The target is the NIF system FeS cluster assembly NifU N-terminal domain-containing protein.

Target sequence, possibly a single domain: MNDFAKLFEFEDLGQVLVMLDRGDDGPEVRLYFKPDGLGVCSVACSNFPGDEDEQWDHAEKGFATVDSQGVHSIVAKAMKVVPASLG

Starting nanobody, numbered sequentially along the chain: QVQLVESGGGLVQAGDSLRLSCAASGLTVGLNTMGWFRQAPGREREFVASIAWFGTTYYGTDSVKGRFAISRDNAKNTMYLQMNSLKPEDTAVYYCAAKTPSTRPSGYNYWGQGTQVTVSS

In silico complex, binder last:
């Protein structure tokens, strides 16, 4: 089991990486993708409730829920609506 | 242009239910981490609930957990806060907020104007 990163490959969307990592505001679960003509874009969930241990527990459990079908759905929608200026 | 517009607030009696809506434009609710905050007069803004981009929900205090439920409808690009068993201490202006994709991520970077919820005893 990879406890900090999940790499997804889709025929139609290319590579998508999801990471559990330490960010500026504590733990974060971040999805990275490459929209056409843009650099790498990302979106995070951070600022989990509670003390530091509780925040990490929330982040780890959230990361554990991430799967291929959910990631494909999100990125496919993002490819249609993310403005070029977000790159 | 990103815009978040809250609706559904009002005056209700203790024990009533109310559902708040946050209609989004210029961003996709399902791609973003979305949240609800509230502020009562003379108090600091308080985290109420969030729904992460991956779909998991989080709640701020035990007093709202079990009574409030955050959800989203990606087809309508709308986030909801279902508030049940309302108490006078839930009286506040409720704000929706979004944490959007960025090359320099930070806290919640878009906020609505707020909707007033008043719960009388």

All structures and outcomes here are computed predictions, and none has been tested experimentally.

Would you keep the p.Thr33Val + p.Tyr58Phe + p.Ser106Gly variant or drop it?

Prediction: Drop it; modelled binding suffers badly. In the starting design, the binder's Thr33 (CDR1) hydrogen-bonds to the backbone of target Ala44, its Tyr58 (CDR2) rests against target Phe48, Pro49 and His58, and its Ser106 (CDR3) grazes target Asp25. Each mutation removes a hydroxyl, and the variant cannot be placed reliably. Losing the Thr33 bond may matter, but no single mutation can be blamed.

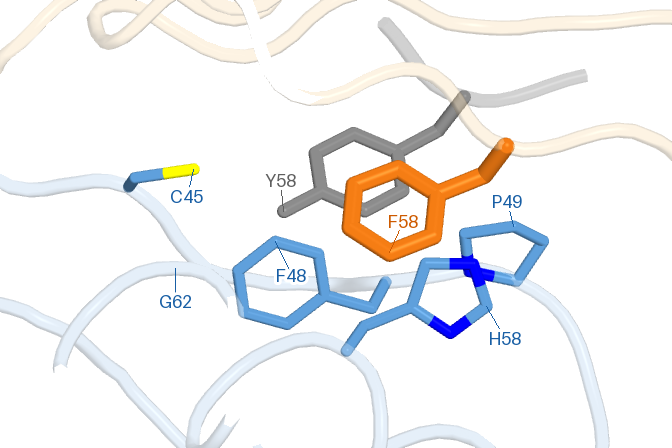
The p.Tyr58Phe site, old side chain gray and new one orange, with target Phe48, Pro49 and His58 in blue. Only one of the repeated predictions is pictured each time, with dashes for its possible hydrogen bonds; only those that persist from model to model count as bonds in the text.

Would p.Phe54Val help or hurt the interaction with the target?

Prediction: Hurt, and greatly. The binder's Phe54, in CDR2, lies against target Val29, Cys45, Phe48, Gly62 and Val66, a largely nonpolar patch. With valine, no dependable complex emerges. It is hydrophobic too, but probably too short to span the patch.

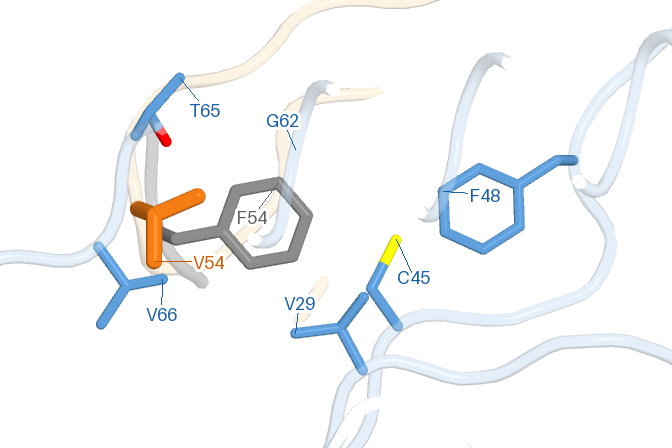
Mutation p.Phe54Val, overlaid on the earlier pose, near target Val29, Phe48 and Val66.

Predict the outcome of p.Trp53Lys on complex formation with the target.

Prediction: Complex formation is strongly disfavoured. The binder's Trp53, in CDR2, contacts target Val18, Val29, Arg30, Leu31, Val43, Ala44, Cys45 and Ile74, and hydrogen-bonds to the Val29 backbone. The lysine variant has no convincing pose, plausibly because a flexible, charged chain is a poor substitute for a broad ring in this greasy pocket.

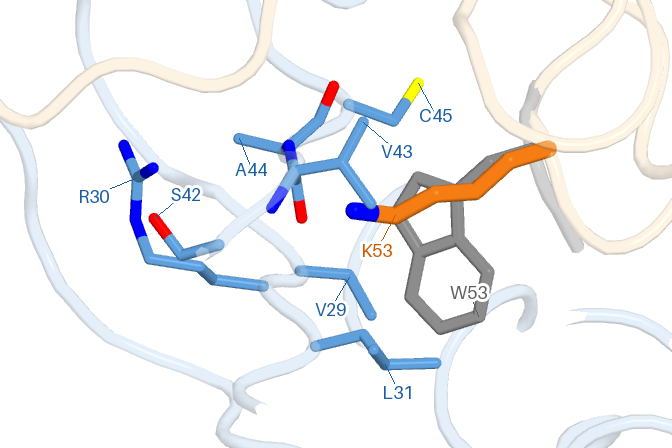
Mutation p.Trp53Lys, overlaid on the earlier pose, among target Val29, Leu31, Val43 and Cys45.

Does p.Trp53Ile reduce how well the binder holds onto the target?

Prediction: Yes, the modelled hold is greatly reduced. Isoleucine brings no charge to the same pocket, yet the binder again finds no reliable position. Hydrophobicity alone seems insufficient: both replacements lack tryptophan's flat bulk and its ring NH, a hydrogen-bond donor.

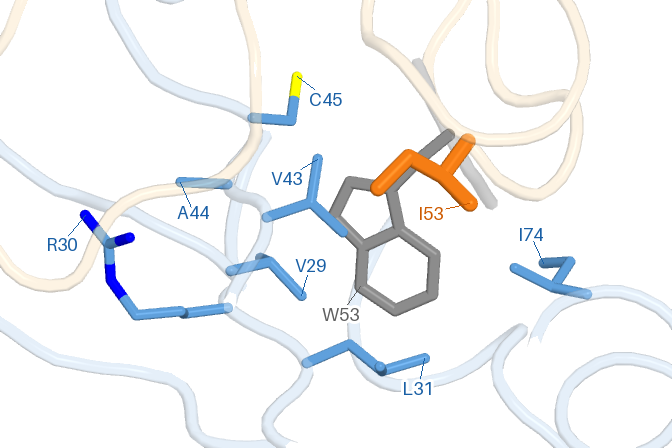
Mutation p.Trp53Ile, overlaid on the earlier pose, among target Val29, Leu31, Val43 and Ile74.

Statement: p.Phe54Trp would impair recognition of the target. True?

Prediction: True, recognition would be impaired, though less than with valine. The fit of the binder's Phe54 against target Val29, Phe48 and Val66 gives way to an uncertain pose. Since smaller and larger side chains both lose, the patch appears suited to a single ring. The starting design is still the running best.

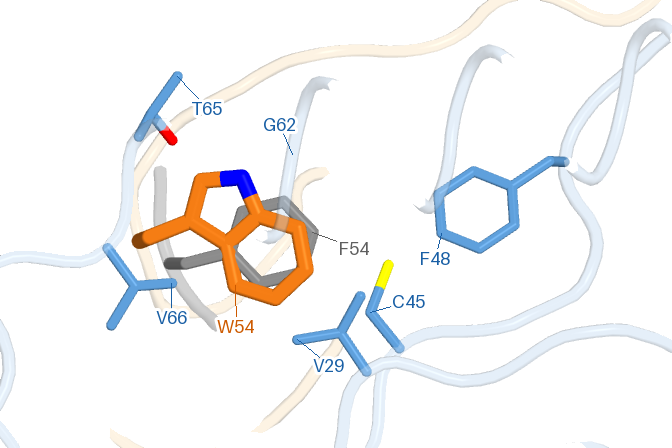
Mutation p.Phe54Trp beside target Val29, Phe48, Gly62 and Val66.

Would you keep the p.Gly30Ser variant or drop it?

Prediction: Keep it; modelled binding improves greatly, making this the running best. The binder's Gly30, in CDR1, only brushes target Ile74, whereas serine hydrogen-bonds to Lys77 on the same helix. The binder's Thr33 also trades its bond to target Ala44 for bonds to Ser46 and the Cys45 backbone, while binder Trp53 gains packing on Ser46 and loses it on Val29. The benefit may reflect both the new bond and this resettling.

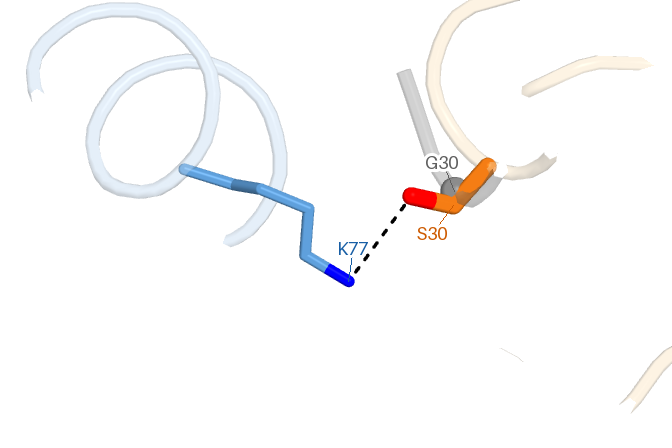
Mutation p.Gly30Ser next to target Lys77.

Would p.Tyr58Thr help or hurt the interaction with the target?

Prediction: Hurt, severely. The ring of the binder's Tyr58 lies against target Phe48, Pro49 and His58, all good partners for an aromatic face. Threonine keeps a hydroxyl but probably cannot reach across them, and no credible pose remains.

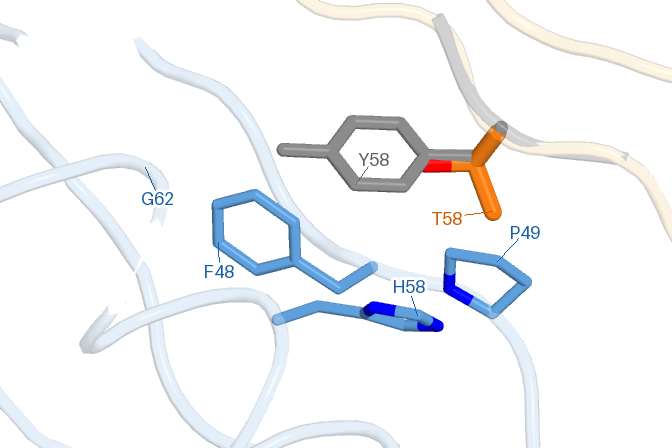
Mutation p.Tyr58Thr, overlaid on the earlier pose, near target Phe48, Pro49 and His58.

Predict the outcome of p.Thr33Asp + p.Ser102Arg + p.Tyr108Ile on complex formation with the target.

Prediction: Complex formation is heavily disfavoured. In the running best, Thr33 bonds to target Cys45 and Ser46, while Ser102 and Tyr108, in CDR3, skim target Arg30 and Asn47 respectively. The variant has no trustworthy placement. Aspartate might bury a charge and arginine might repel target Arg30, but the three effects cannot be separated.

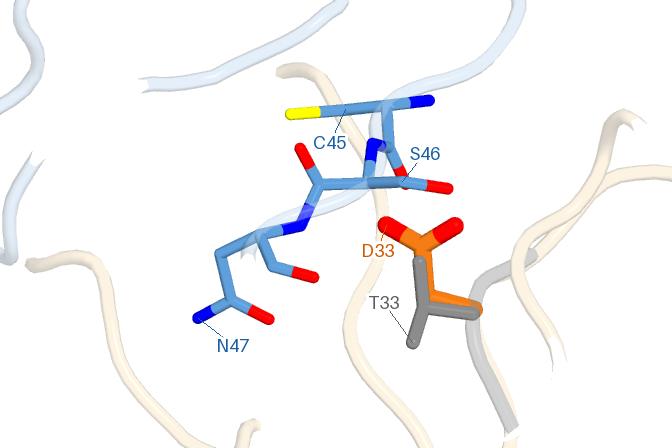
Mutation p.Thr33Asp, overlaid on the earlier pose, near target Cys45, Ser46 and Asn47.

Does p.Pro105Ser reduce how well the binder holds onto the target?

Prediction: No, the modelled hold becomes firmer, and this variant becomes the running best. The binder's Pro105, in CDR3, has no consistent partner at this stage; serine lightly touches the target's acidic Asp24, Asp25 and Glu28. Elsewhere, binder Lys99 gains contact with target Glu28, binder Pro101 meets target Cys45, and the backbone of binder Thr103 bonds to target Arg30. The gain may owe more to the loop resettling than to serine's own faint contacts.

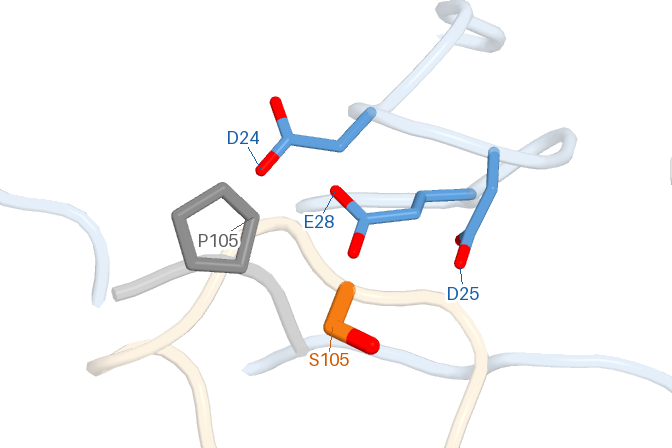
Mutation p.Pro105Ser near target Asp24, Asp25 and Glu28.

Statement: p.Asn32Phe would impair recognition of the target. True?

Prediction: True, recognition would be impaired. The binder's Asn32, in CDR1, just reaches target Cys45, and phenylalanine finds no lasting contact. Meanwhile, binder Lys99 loses its salt bridge to target Glu28 and its packing on Cys45, suggesting that the bulky ring disturbs neighbouring CDR3.

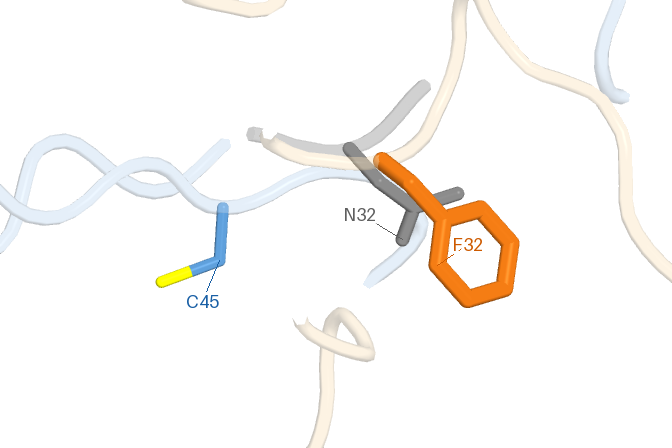
Mutation p.Asn32Phe near target Cys45.

Would you keep the p.Thr56Val + p.Pro101Ala + p.Ser105Pro variant or drop it?

Prediction: Keep it; modelled binding improves, and all three mutations enter the running best. At binder position 56, in CDR2, nonpolar valine packs against target Thr65, which threonine only grazed. Binder Ala101 retains proline's backbone bond to target Arg30 and its packing along Ser42, Val43 and Ala44, but loses Cys45. The restored Pro105 has no regular partner, so serine there is evidently not essential. Binder Leu31 also gains target Lys77, while binder Trp53 loses Val66 and Ile74. Credit belongs to the combination.

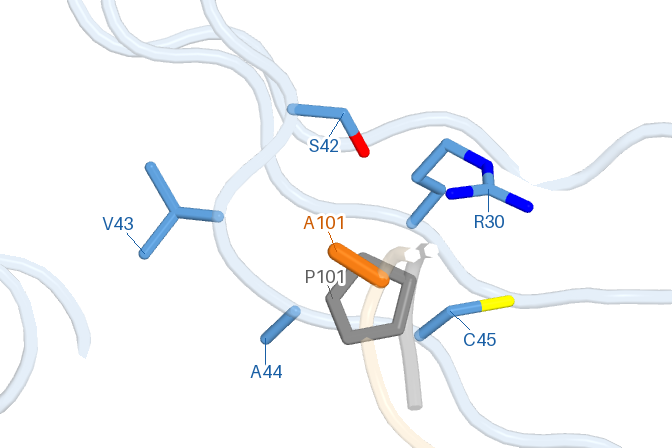
Mutation p.Pro101Ala beside target Arg30, Ser42, Val43, Ala44 and Cys45.

Would p.Lys99Arg help or hurt the interaction with the target?

Prediction: Hurt, by a wide margin. The binder's Lys99, in CDR3, forms a salt bridge with target Glu28 and runs along Cys45, Ser46 and Asn47. Arginine keeps only the Asn47 contact, and binder Ala101 loses target Ser42. The charge is unchanged, so the broader guanidinium group probably fits the space poorly.

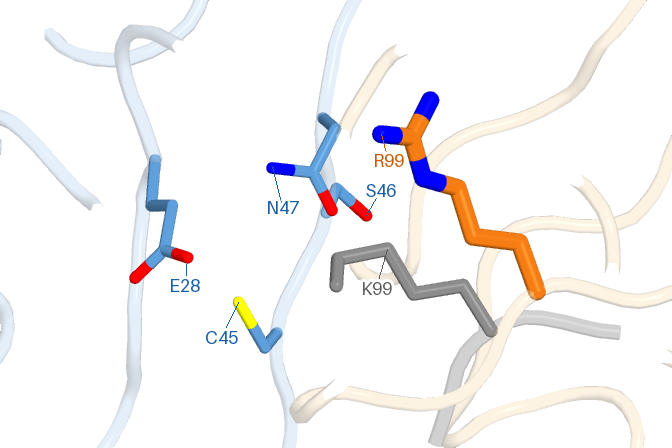
Mutation p.Lys99Arg with target Glu28, Cys45, Ser46 and Asn47.

Predict the outcome of p.Tyr108Ala on complex formation with the target.

Prediction: Complex formation is strongly disfavoured. The binder's Tyr108 makes only glancing contact with target Asn47, yet the alanine variant cannot be positioned with confidence. The contacts do not explain this; the ring may support the shape of CDR3.

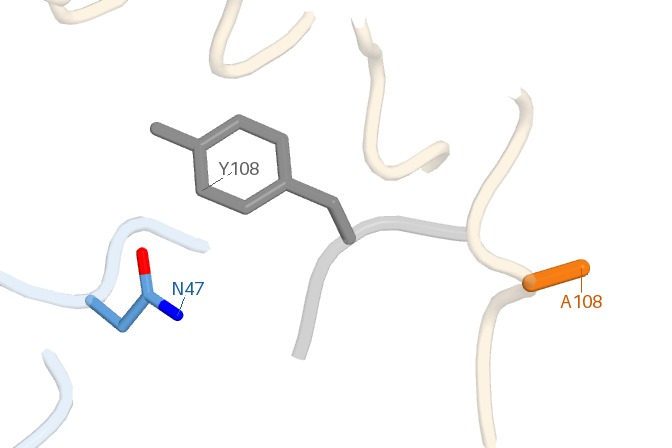
Mutation p.Tyr108Ala, overlaid on the earlier pose, near target Asn47.

Does p.Ala101Gly reduce how well the binder holds onto the target?

Prediction: Yes, the modelled hold is much reduced. The binder's Ala101 lies along the target's Ser42 to Ala44 strand and bonds through its backbone to Arg30; glycine merely brushes Arg30. Binder Lys99 gains a salt bridge to target Asp25, but binder Leu31 loses target Ile74 and Lys77. Alanine and proline both offer a compact nonpolar surface and restrain the backbone, which may be what glycine lacks.

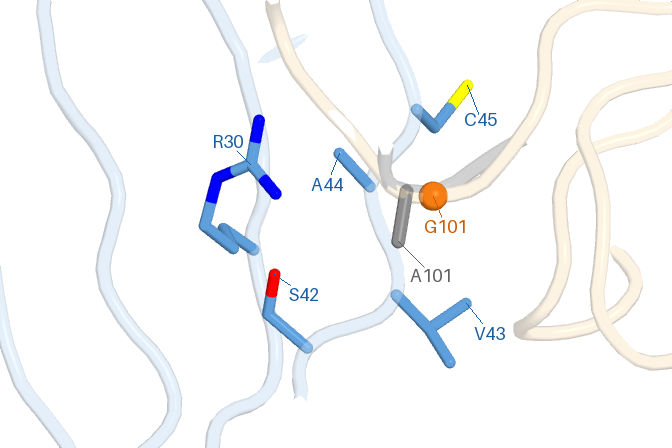
Mutation p.Ala101Gly beside target Arg30, Ser42, Val43 and Ala44.

Statement: p.Ser30Trp would impair recognition of the target. True?

Prediction: True, recognition would be greatly impaired. Tryptophan spreads over target Ile74, Lys77 and Ala78 but gives up serine's hydrogen bond to Lys77. Binder Thr33 also loses its bonds to target Cys45 and Ser46, returning to Ala44 as it was with glycine at position 30. That polar arrangement seems worth more than added surface.

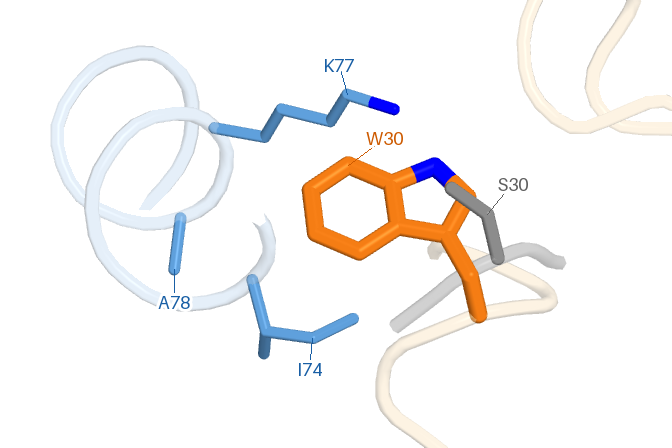
Mutation p.Ser30Trp against target Ile74, Lys77 and Ala78.

Would you keep the p.Phe54Ile + p.Tyr58Trp + p.Gly107Asp variant or drop it?

Prediction: Drop it; modelled binding suffers badly, with no reliable pose. The mutations replace the binder's Phe54 ring against target Val29, Phe48, Gly62 and Val66, enlarge its Tyr58 ring against Phe48, Pro49 and His58, and add an acid to CDR3 where glycine skims target Asp25 and Asn47. Poor fit and charge repulsion are both plausible, but neither is isolated.

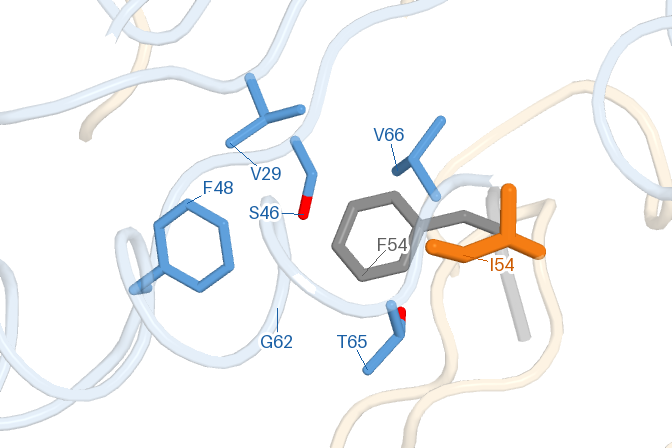
Mutation p.Phe54Ile, overlaid on the earlier pose, near target Val29, Phe48 and Val66.

The best design overall carries p.Gly30Ser + p.Thr56Val + p.Pro101Ala. It has a confidently modelled interface and is predicted to bind far better than the start.

Final sequence: QVQLVESGGGLVQAGDSLRLSCAASGLTVSLNTMGWFRQAPGREREFVASIAWFGVTYYGTDSVKGRFAISRDNAKNTMYLQMNSLKPEDTAVYYCAAKTASTRPSGYNYWGQGTQVTVSS

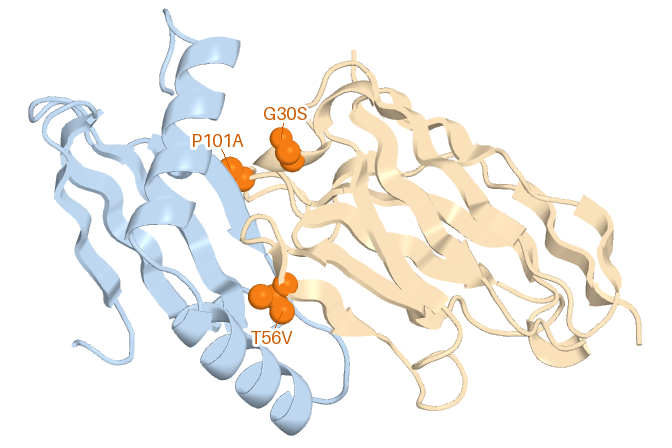
The final complex, target pale blue and binder pale orange, with side chains that differ from the start as orange spheres.

For this target, the predictions favour an aromatic core in the binder's CDR2: Trp53 in the pocket around target Val18, Val29 and Leu31, Phe54 against target Phe48 and Val66, and Tyr58 against target Phe48, Pro49 and His58. Around it they favour precise polar pairs: binder Ser30 with target Lys77, binder Thr33 with target Cys45 and Ser46, and binder Lys99 with target Glu28. Binder position 101 suits a compact nonpolar residue along the target's Ser42 to Ala44 strand, and binder Val56 against target Thr65 is supported only in combination. On the binder, the predictions argue against resizing the CDR2 rings, adding bulk at 30 or 32, using arginine at 99 or glycine at 101, and trimming Tyr108, however little it touches the target.